# Designing a minibinder against a sterol-binding protein

The target is a sterol-binding protein from Alphaproteobacteria.

Target sequence: MSVDAIAAGIKDKVASSGFDSSIKFDCGDDGILVIDGTEVSTTDKEADCTISVALEDLQAIIDGDLNPTAAFMQGKVKVDGDMSVAMKLGEII

Starting binder: SSEEMKKKLDELEKLAKEKVSPEAAEKLKKLIDKAKEKIKHPKKKYIENVDELKEKIKGYKPGEDDDDEKAIIFKIILLLIAIIIQYN

The predicted pose of the binder on its target:
Amino acid sequence: MSVDAIAAGIKDKVASSGFDSSIKFDCGDDGILVIDGTEVSTTDKEADCTISVALEDLQAIIDGDLNPTAAFMQGKVKVDGDMSVAMKLGEII
Amino acid sequence: SSEEMKKKLDELEKLAKEKVSPEAAEKLKKLIDKAKEKIKHPKKKYIENVDELKEKIKGYKPGEDDDDEKAIIFKIILLLIAIIIQYN
């Protein structure tokens, strides 16, 4: 699964609900996903919350093959910024 | 089973209410409720992931470091978002 495929899967919900903050998933060489307002973009920009994770690790977490706690302990996931932003994202998607 | 997962998410909510601020607990409840609505056929690995997180939260002592509370909250958020995305 690519960053573009993830973006496509949530785009309609973000557009219709709107997001009052901005959050970025930084997958390194595989791309960047930014959710800001009503837009889902793959173009890098500043965000209120940045989650750094390799795309394969993000996919494994989504699929249930990688425990998020283990990912943090192994240094695979890094969070910068306001974590309440991530909570708001879960409410709209 | 979905019933088993919903039970474990209820237990996670209870633990969160004991361990984090009331404001954070209320926001986490909204996410937990949404995840419970979307779960139909949870993978065994998801159930194991929730159990492991519950054990980590049980060991957390409230009122120590704000950074420790933030880490616990984020781990819960990431798990819930993964569930919501998977079953969306």

All the structures here, and every gain, loss or tie, come from computation rather than measurement.

## 1. Asn49 to Glu, Ile84 to Ser

Changing the binder's Asn49 to Glu and Ile84 to Ser is predicted to be harmful. One replacement adds a negative charge to helix 3, and the other removes a hydrophobic side chain from helix 4. Neither this mutant nor its parent, the starting design, docks reliably, so contacts cannot explain the result.

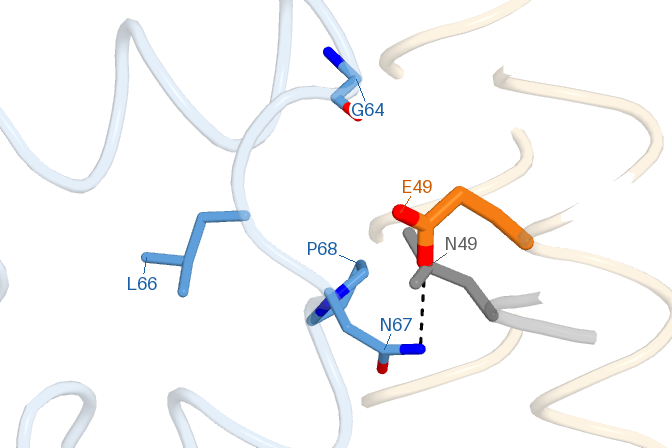
Asn49 to Glu near target Gly64, Leu66, Asn67 and Pro68, with the old side chain gray, the new one orange and the target's residues blue. The close-ups each come from a single predicted structure, whose polar contacts are dashed; the text goes by what most predictions agree on, which may be fewer bonds.

## 2. Lys38 to Gln, Ala82 to Leu, Gln86 to Tyr

This mutant changes Lys38 to Gln, Ala82 to Leu and Gln86 to Tyr, a combination predicted to be harmful. Helix 2 loses a charge and helix 4 gains bulk, but again there is no trustworthy complex to interpret. The starting design remains the parent.

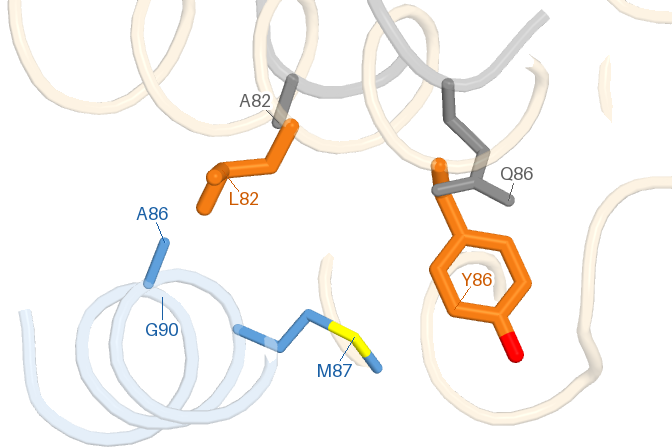
Ala82 to Leu and Gln86 to Tyr near target Ala86, Met87 and Gly90, with the old binder superposed on the new pose.

## 3. Leu78 to Val

Leu78 to Val, in helix 4, is predicted to be harmless. The mutant does settle onto the target, placing its valine against a hydrophobic patch formed by Ile61, Pro68 and Phe72. That brings no overall advantage over the parent, whose placement is uncertain, and Leu78 stays.

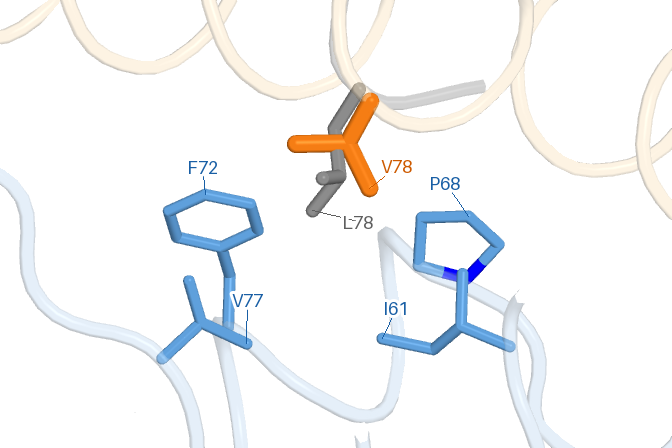
Leu78 to Val beside target Ile61, Pro68, Phe72 and Val77.

## 4. Glu52 to Val, Lys70 to Arg

Together, Glu52 to Val and Lys70 to Arg are predicted to be helpful. Where the parent has no defined placement, the mutant rests Val52 of helix 3 on target Thr69 and Arg70 of helix 4 on target Met83. Valine may suit the threonine's methyl group better than a carboxylate does, and arginine offers a broad surface to the methionine. Their contributions cannot be separated, and both enter the new parent.

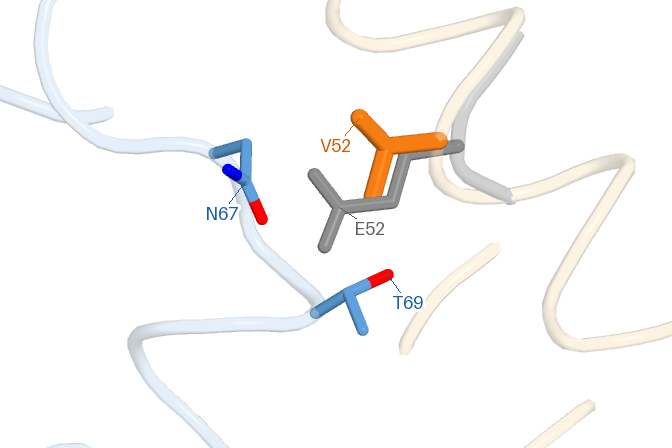
Glu52 to Val beside target Asn67 and Thr69.

## 5. Leu28 to Gly, Tyr46 to Ser, Ile81 to Thr

The combination of Leu28 to Gly, Tyr46 to Ser and Ile81 to Thr is predicted to be very harmful. In the parent, Leu28 of helix 2 lies on target Met87, and Ile81 of helix 4 grazes target Ala86, Gly90 and Ile93. Tyr46, in helix 3, hydrogen-bonds to the target backbone at Ile62 and covers Asp63 and Gly64.

The mutant no longer docks convincingly. Removing bulk from three helices at once probably costs too much packing, and glycine may also weaken helix 2, but no single replacement can be blamed.

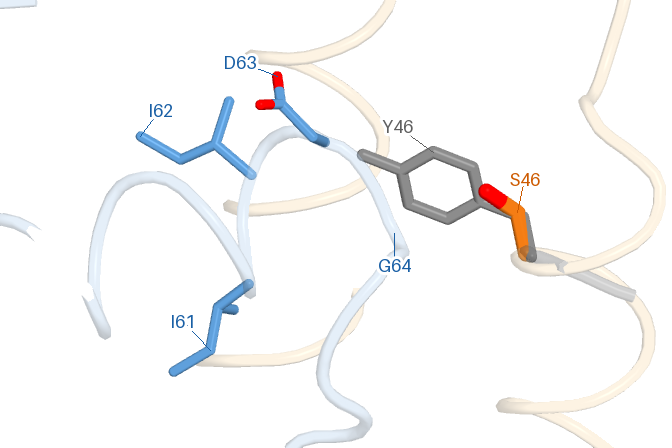
Tyr46 to Ser near target Ile61, Ile62, Asp63 and Gly64, with the mutant superposed on the parent's pose.

## 6. Lys34 to Val

Replacing Lys34 with Val in helix 2 is predicted to be harmful. The lysine reaches out to hydrogen-bond with the backbone of target Glu91, whereas the short, nonpolar valine only brushes target Gly90. A new bond from binder Lys45 to the backbone of target Asp63 apparently does not compensate, and the parent keeps its lysine.

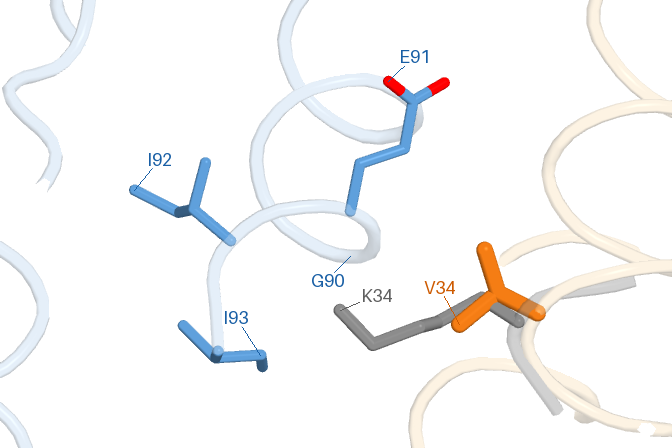
Lys34 to Val beside target Gly90, Glu91, Ile92 and Ile93.

## 7. Lys30 to Arg, Asn49 to Ser

Lys30 to Arg, paired with Asn49 to Ser, is predicted to be severely harmful. The parent's Lys30, in helix 2, hardly meets target Glu91, but its Asn49 hydrogen-bonds to the backbone of target Gly64 and leans on Asn67. The mutant has no reliable placement. Serine may be too short to reach that loop, which makes it the likelier culprit, although the arginine is not tested separately.

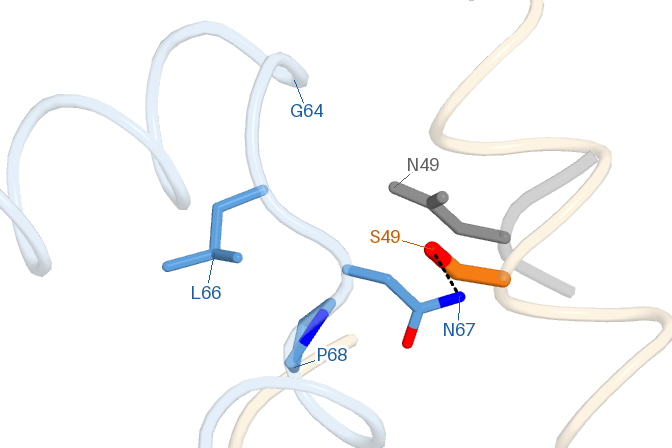
Asn49 to Ser near target Gly64, Leu66, Asn67 and Pro68.

## 8. Leu28 to Phe

The mutant with Leu28 to Phe is predicted to be harmful. Both side chains lie against target Met87, so the ring finds no new partner. Elsewhere, binder Lys38 gains a hydrogen bond to the backbone of target Ile93, and binder Ile81 settles on target Ala86. These contacts do not explain the decline; perhaps the rigid ring fits less comfortably within the binder. Leu28 stays.

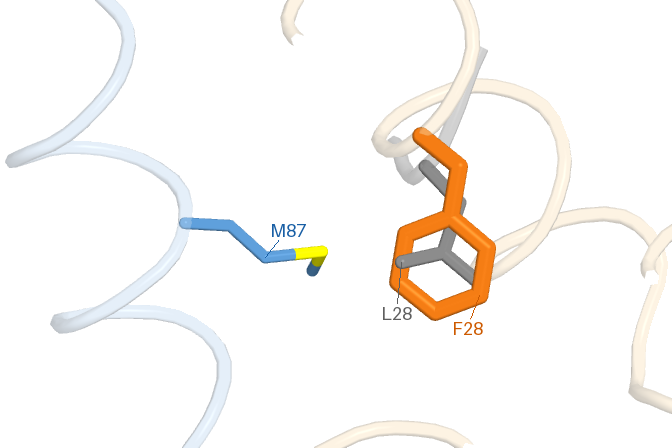
Leu28 to Phe beside target Met87.

## 9. Ile73 to Lys

Changing Ile73 to Lys is predicted to be strongly harmful. The isoleucine projects from helix 4 onto target Met83, and with lysine in its place the binder loses its defined position. A charge is probably hard to accommodate against this greasy surface, where it would give up water without an obvious partner.

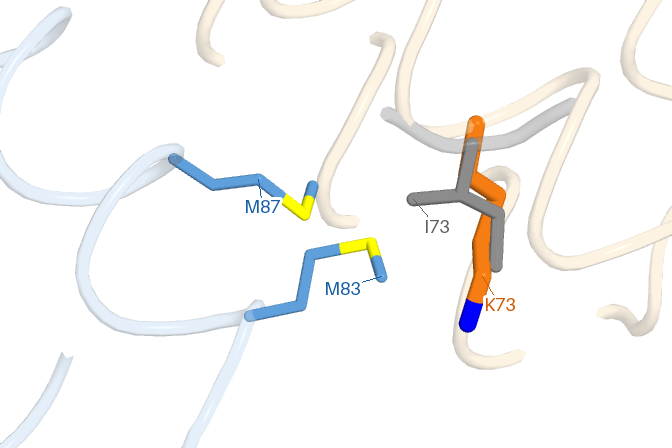
Ile73 to Lys near target Met83 and Met87.

## 10. Leu53 to Gly, Gln86 to Leu

Leu53 to Gly and Gln86 to Leu are jointly predicted to be very harmful. Both original residues are peripheral: Leu53 skims target Thr69, and Gln86 skims target Ile62 and Asp63. Such light contacts hardly explain why the mutant fails to dock reliably. Glycine could destabilize helix 3, or leucine could be a poor neighbor for the aspartate.

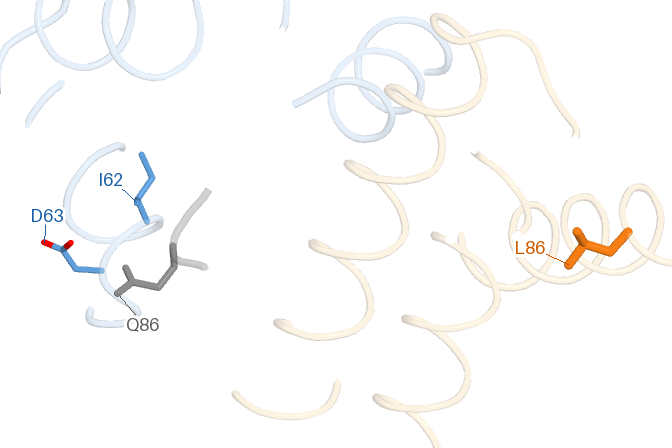
Gln86 to Leu near target Ile62 and Asp63, with the mutant superposed on the parent's pose.

## 11. Gln86 to Lys

On its own, Gln86 to Lys is predicted to be helpful. Where glutamine makes only glancing contact from the end of helix 4, lysine lays its chain on target Ile62 and forms a salt bridge with target Asp63. A hydrocarbon stem with a positive tip seems well matched to these two neighbors.

Nearby, binder Lys43 gains a salt bridge to target Asp65, and binder Tyr46 adds packing on target Ile62 and a hydrogen bond to the Ile61 backbone. Although binder Lys45 leaves target Gly64, this mutant becomes the parent.

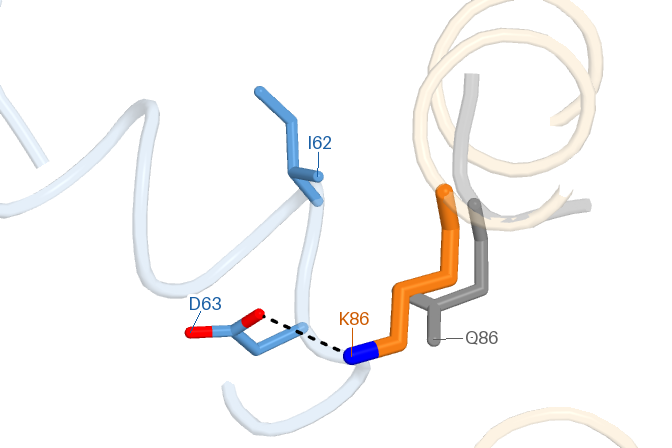
Gln86 to Lys beside target Ile62 and Asp63.

## 12. Ala24 to Tyr

Ala24 to Tyr, in helix 2, is predicted to be harmless. Alanine has no consistent contact with the target, while tyrosine reaches its Met87. Aromatic rings generally pack well on methionine, but this extra contact yields no clear benefit, and the parent is unchanged.

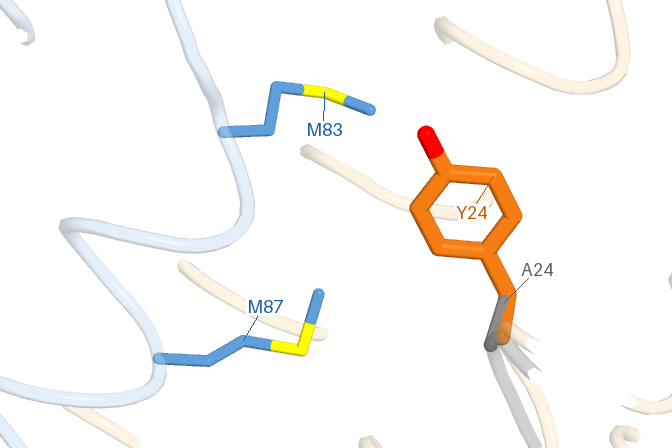
Ala24 to Tyr beside target Met83 and Met87.

## 13. Ile77 to Phe

For Ile77 to Phe, in helix 4, the predicted effect is neutral. Phenylalanine keeps the isoleucine's contacts with target Met83, Ala86 and Met87 and extends to Ile51. Binder Ile31's position, here still leucine, picks up target Glu91, while binder Ile73 and Phe74 gain target Met87 and Lys78, respectively.

In exchange, binder Arg70 leaves target Met83, and binder Tyr46 gives up its packing on target Ile62 and its bond to Ile61. The gains and losses plausibly cancel, and Ile77 is retained.

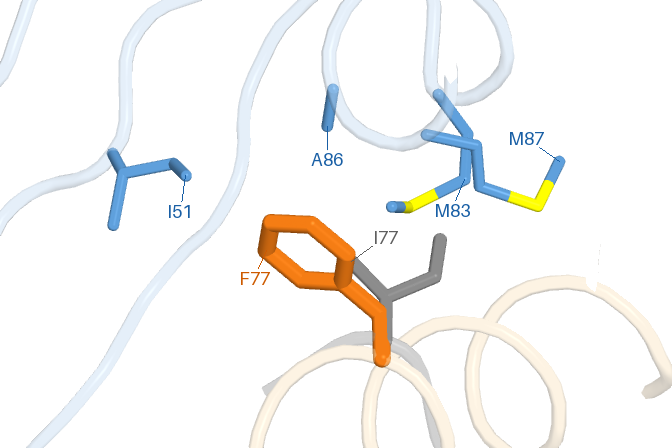
Ile77 to Phe among target Ile51, Met83, Ala86 and Met87.

## 14. Ala24 to Tyr, Leu31 to Ile, Ile84 to Leu

Combining Ala24 to Tyr with Leu31 to Ile and Ile84 to Leu is predicted to be helpful. Tyr24 now spans target Met83 and Met87. Further along helix 2, Ile31 keeps the leucine's contacts with target Met87 and Gly90 and adds Glu91. Leu84 sits on target Gly90 and Ile93, as the isoleucine does.

Among other shifts, binder Lys34 gains a hydrogen bond to the target's Gly90 backbone and binder Ile73 reaches target Met87, while binder Ile85 leaves target Ile93. Since Tyr24 alone is neutral, the benefit seems to require at least one of the other replacements, perhaps through a closer fit along the target's last helix. All three pass into the new parent.

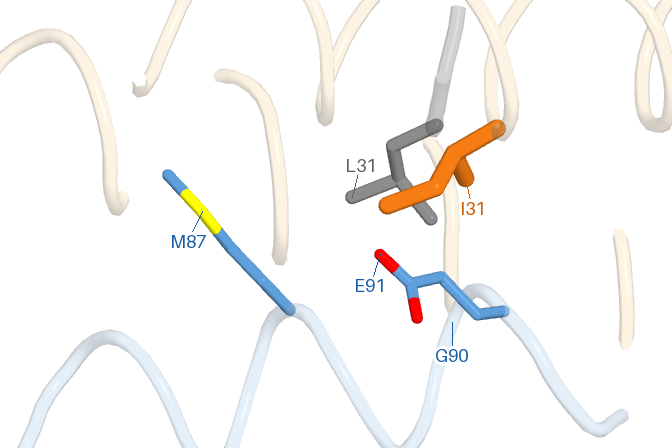
Leu31 to Ile beside target Met87, Gly90 and Glu91.

## 15. Tyr46 to His

Exchanging Tyr46 for His is predicted to be harmless. Histidine preserves the hydrogen bond to the target's Ile62 backbone and adds one to Gly64, but it no longer packs on Ile62. Binder Lys43 also loses its salt bridge with target Asp65, while binder Lys45 gains contact with target Gly64. It looks like an even trade, and the parent keeps tyrosine.

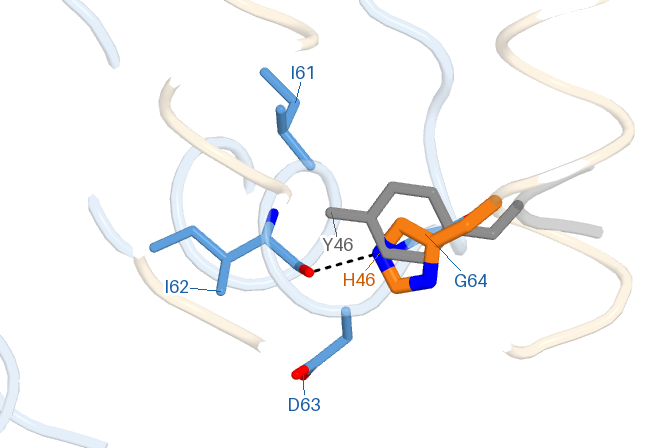
Tyr46 to His beside target Ile61, Ile62, Asp63 and Gly64.

## 16. Ile73 to Leu, Ala82 to Pro

The double replacement of Ile73 to Leu and Ala82 to Pro is predicted to be highly harmful. Leu73 holds on to target Met87 but loses Met83, while Pro82 touches target Ile61 and Ile62 just as alanine does. Binder Tyr24 also leaves target Met83, and binder Asn49 loses its bond to target Gly64, though binder Lys27 gains a salt bridge with target Glu91.

Proline lacks the amide hydrogen that a helix needs, so distortion of helix 4 is a reasonable suspicion. The leucine may contribute too, and neither is kept.

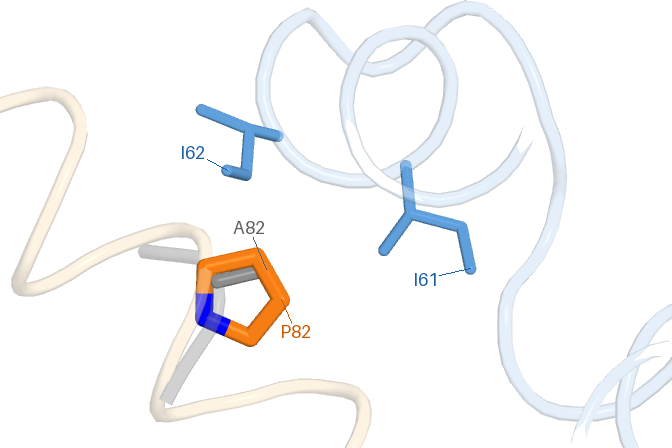
Ala82 to Pro beside target Ile61 and Ile62.

## 17. Phe74 to Leu

Phe74 to Leu, in helix 4, is predicted to be helpful. The phenylalanine sits among target Ile51, Phe72, Val79, Met83 and Ala86. Leucine retains only Phe72, Val79 and Met83, and binder Ile73 also slips off target Met87.

The mutant therefore improves while touching less of the target, which the contacts alone do not explain. A smaller, more flexible side chain may enter this hydrophobic pocket with less strain. Leu74 is carried into the parent.

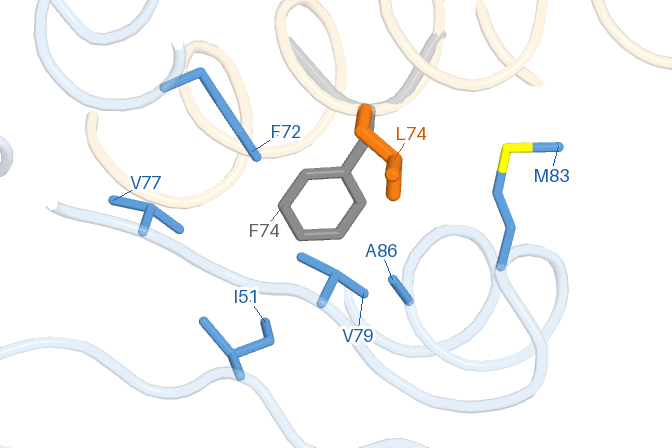
Phe74 to Leu among target Ile51, Phe72, Val77, Val79, Met83 and Ala86.

## 18. Ile77 to Phe

In the present parent, Ile77 to Phe is predicted to be harmful. This time the ring does not reach target Ile51, and meets only Ala86 and Met87, as isoleucine does. Binder Ile73 and Ile81 gain contacts with target Met87 and Ile93, but binder Arg70 loses a hydrogen bond to the target's Gly81 backbone. Binder Leu84 and Lys45 also leave target Gly90 and Asp65.

The same replacement is neutral in mutant 13, so the intervening changes may have left less room for a ring. Ile77 stays.

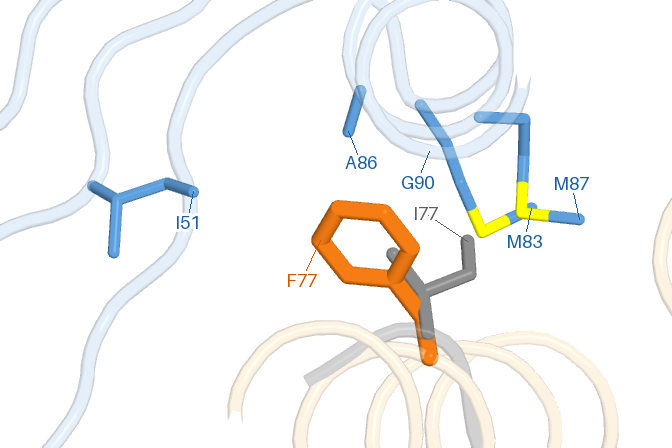
Ile77 to Phe among target Ile51, Met83, Ala86, Met87 and Gly90.

## 19. Tyr46 to His

Tried in the parent containing Leu74, Tyr46 to His is predicted to be harmless. As in mutant 15, histidine bonds to the target backbone at Ile62 and Gly64, at the expense of packing on Ile62 and of the salt bridge between binder Lys43 and target Asp65. Binder Lys38 gains a bond to the target's Ile93 backbone, and binder Val52 leaves target Asn67. With no net advantage, Tyr46 remains.

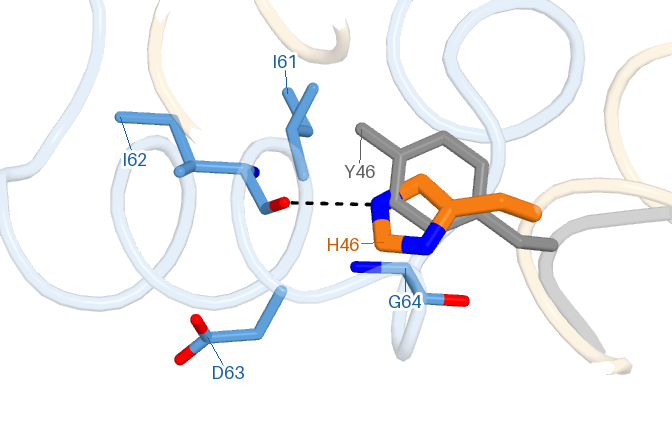
Tyr46 to His beside target Ile61, Ile62, Asp63 and Gly64.

## The resulting design and what the target favors

The best design overall is mutant 17, which carries Ala24 to Tyr, Leu31 to Ile, Glu52 to Val, Lys70 to Arg, Phe74 to Leu, Ile84 to Leu and Gln86 to Lys. It is predicted to be far better than the starting design, and its interface is modelled with confidence.

Final binder: SSEEMKKKLDELEKLAKEKVSPEYAEKLKKIIDKAKEKIKHPKKKYIENVDVLKEKIKGYKPGEDDDDERAIILKIILLLIAILIKYN

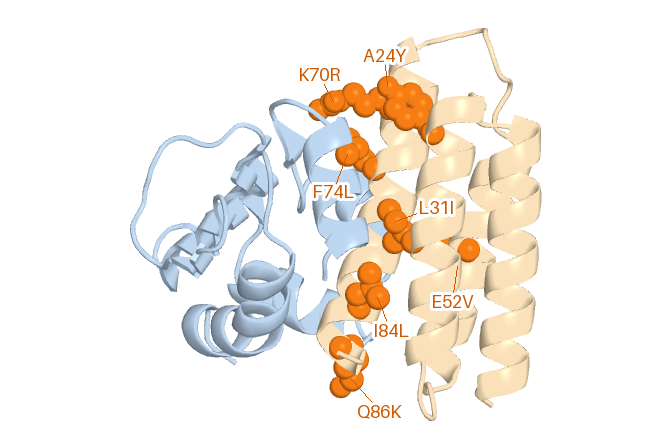
The whole final complex, with the target pale blue, the binder pale orange and the side chains that differ from the start as orange spheres.

The predictions favor a hydrophobic center of moderately sized side chains on binder helix 4. Leu74 and Leu78 cover the target surface around Phe72, Ile73 and Ile77 meet Met83 and Met87, and Ala82 and Leu84 extend the packing to Ile61 and Ile93. From helix 2, Tyr24, Leu28 and Ile31 converge on target Met87, while Val52 of helix 3 rests on target Thr69.

Around this center, the models favor polar side chains long enough to reach the target's backbone: Lys34 to Gly90 and Glu91, Asn49 to Gly64, Arg70 to Val79 and Gly81, and either Tyr or His at position 46 to Ile62. Positive charges at binder positions 86 and 43 complement target Asp63 and Asp65.

The predictions argue against a charge at binder position 73, valine at 34, and phenylalanine at 28, 74 or, in the final setting, 77. Glycine or proline within the helices also looks risky, although each appears only alongside other replacements. On this target, the computed fit does not reliably improve with bigger side chains or more contacts.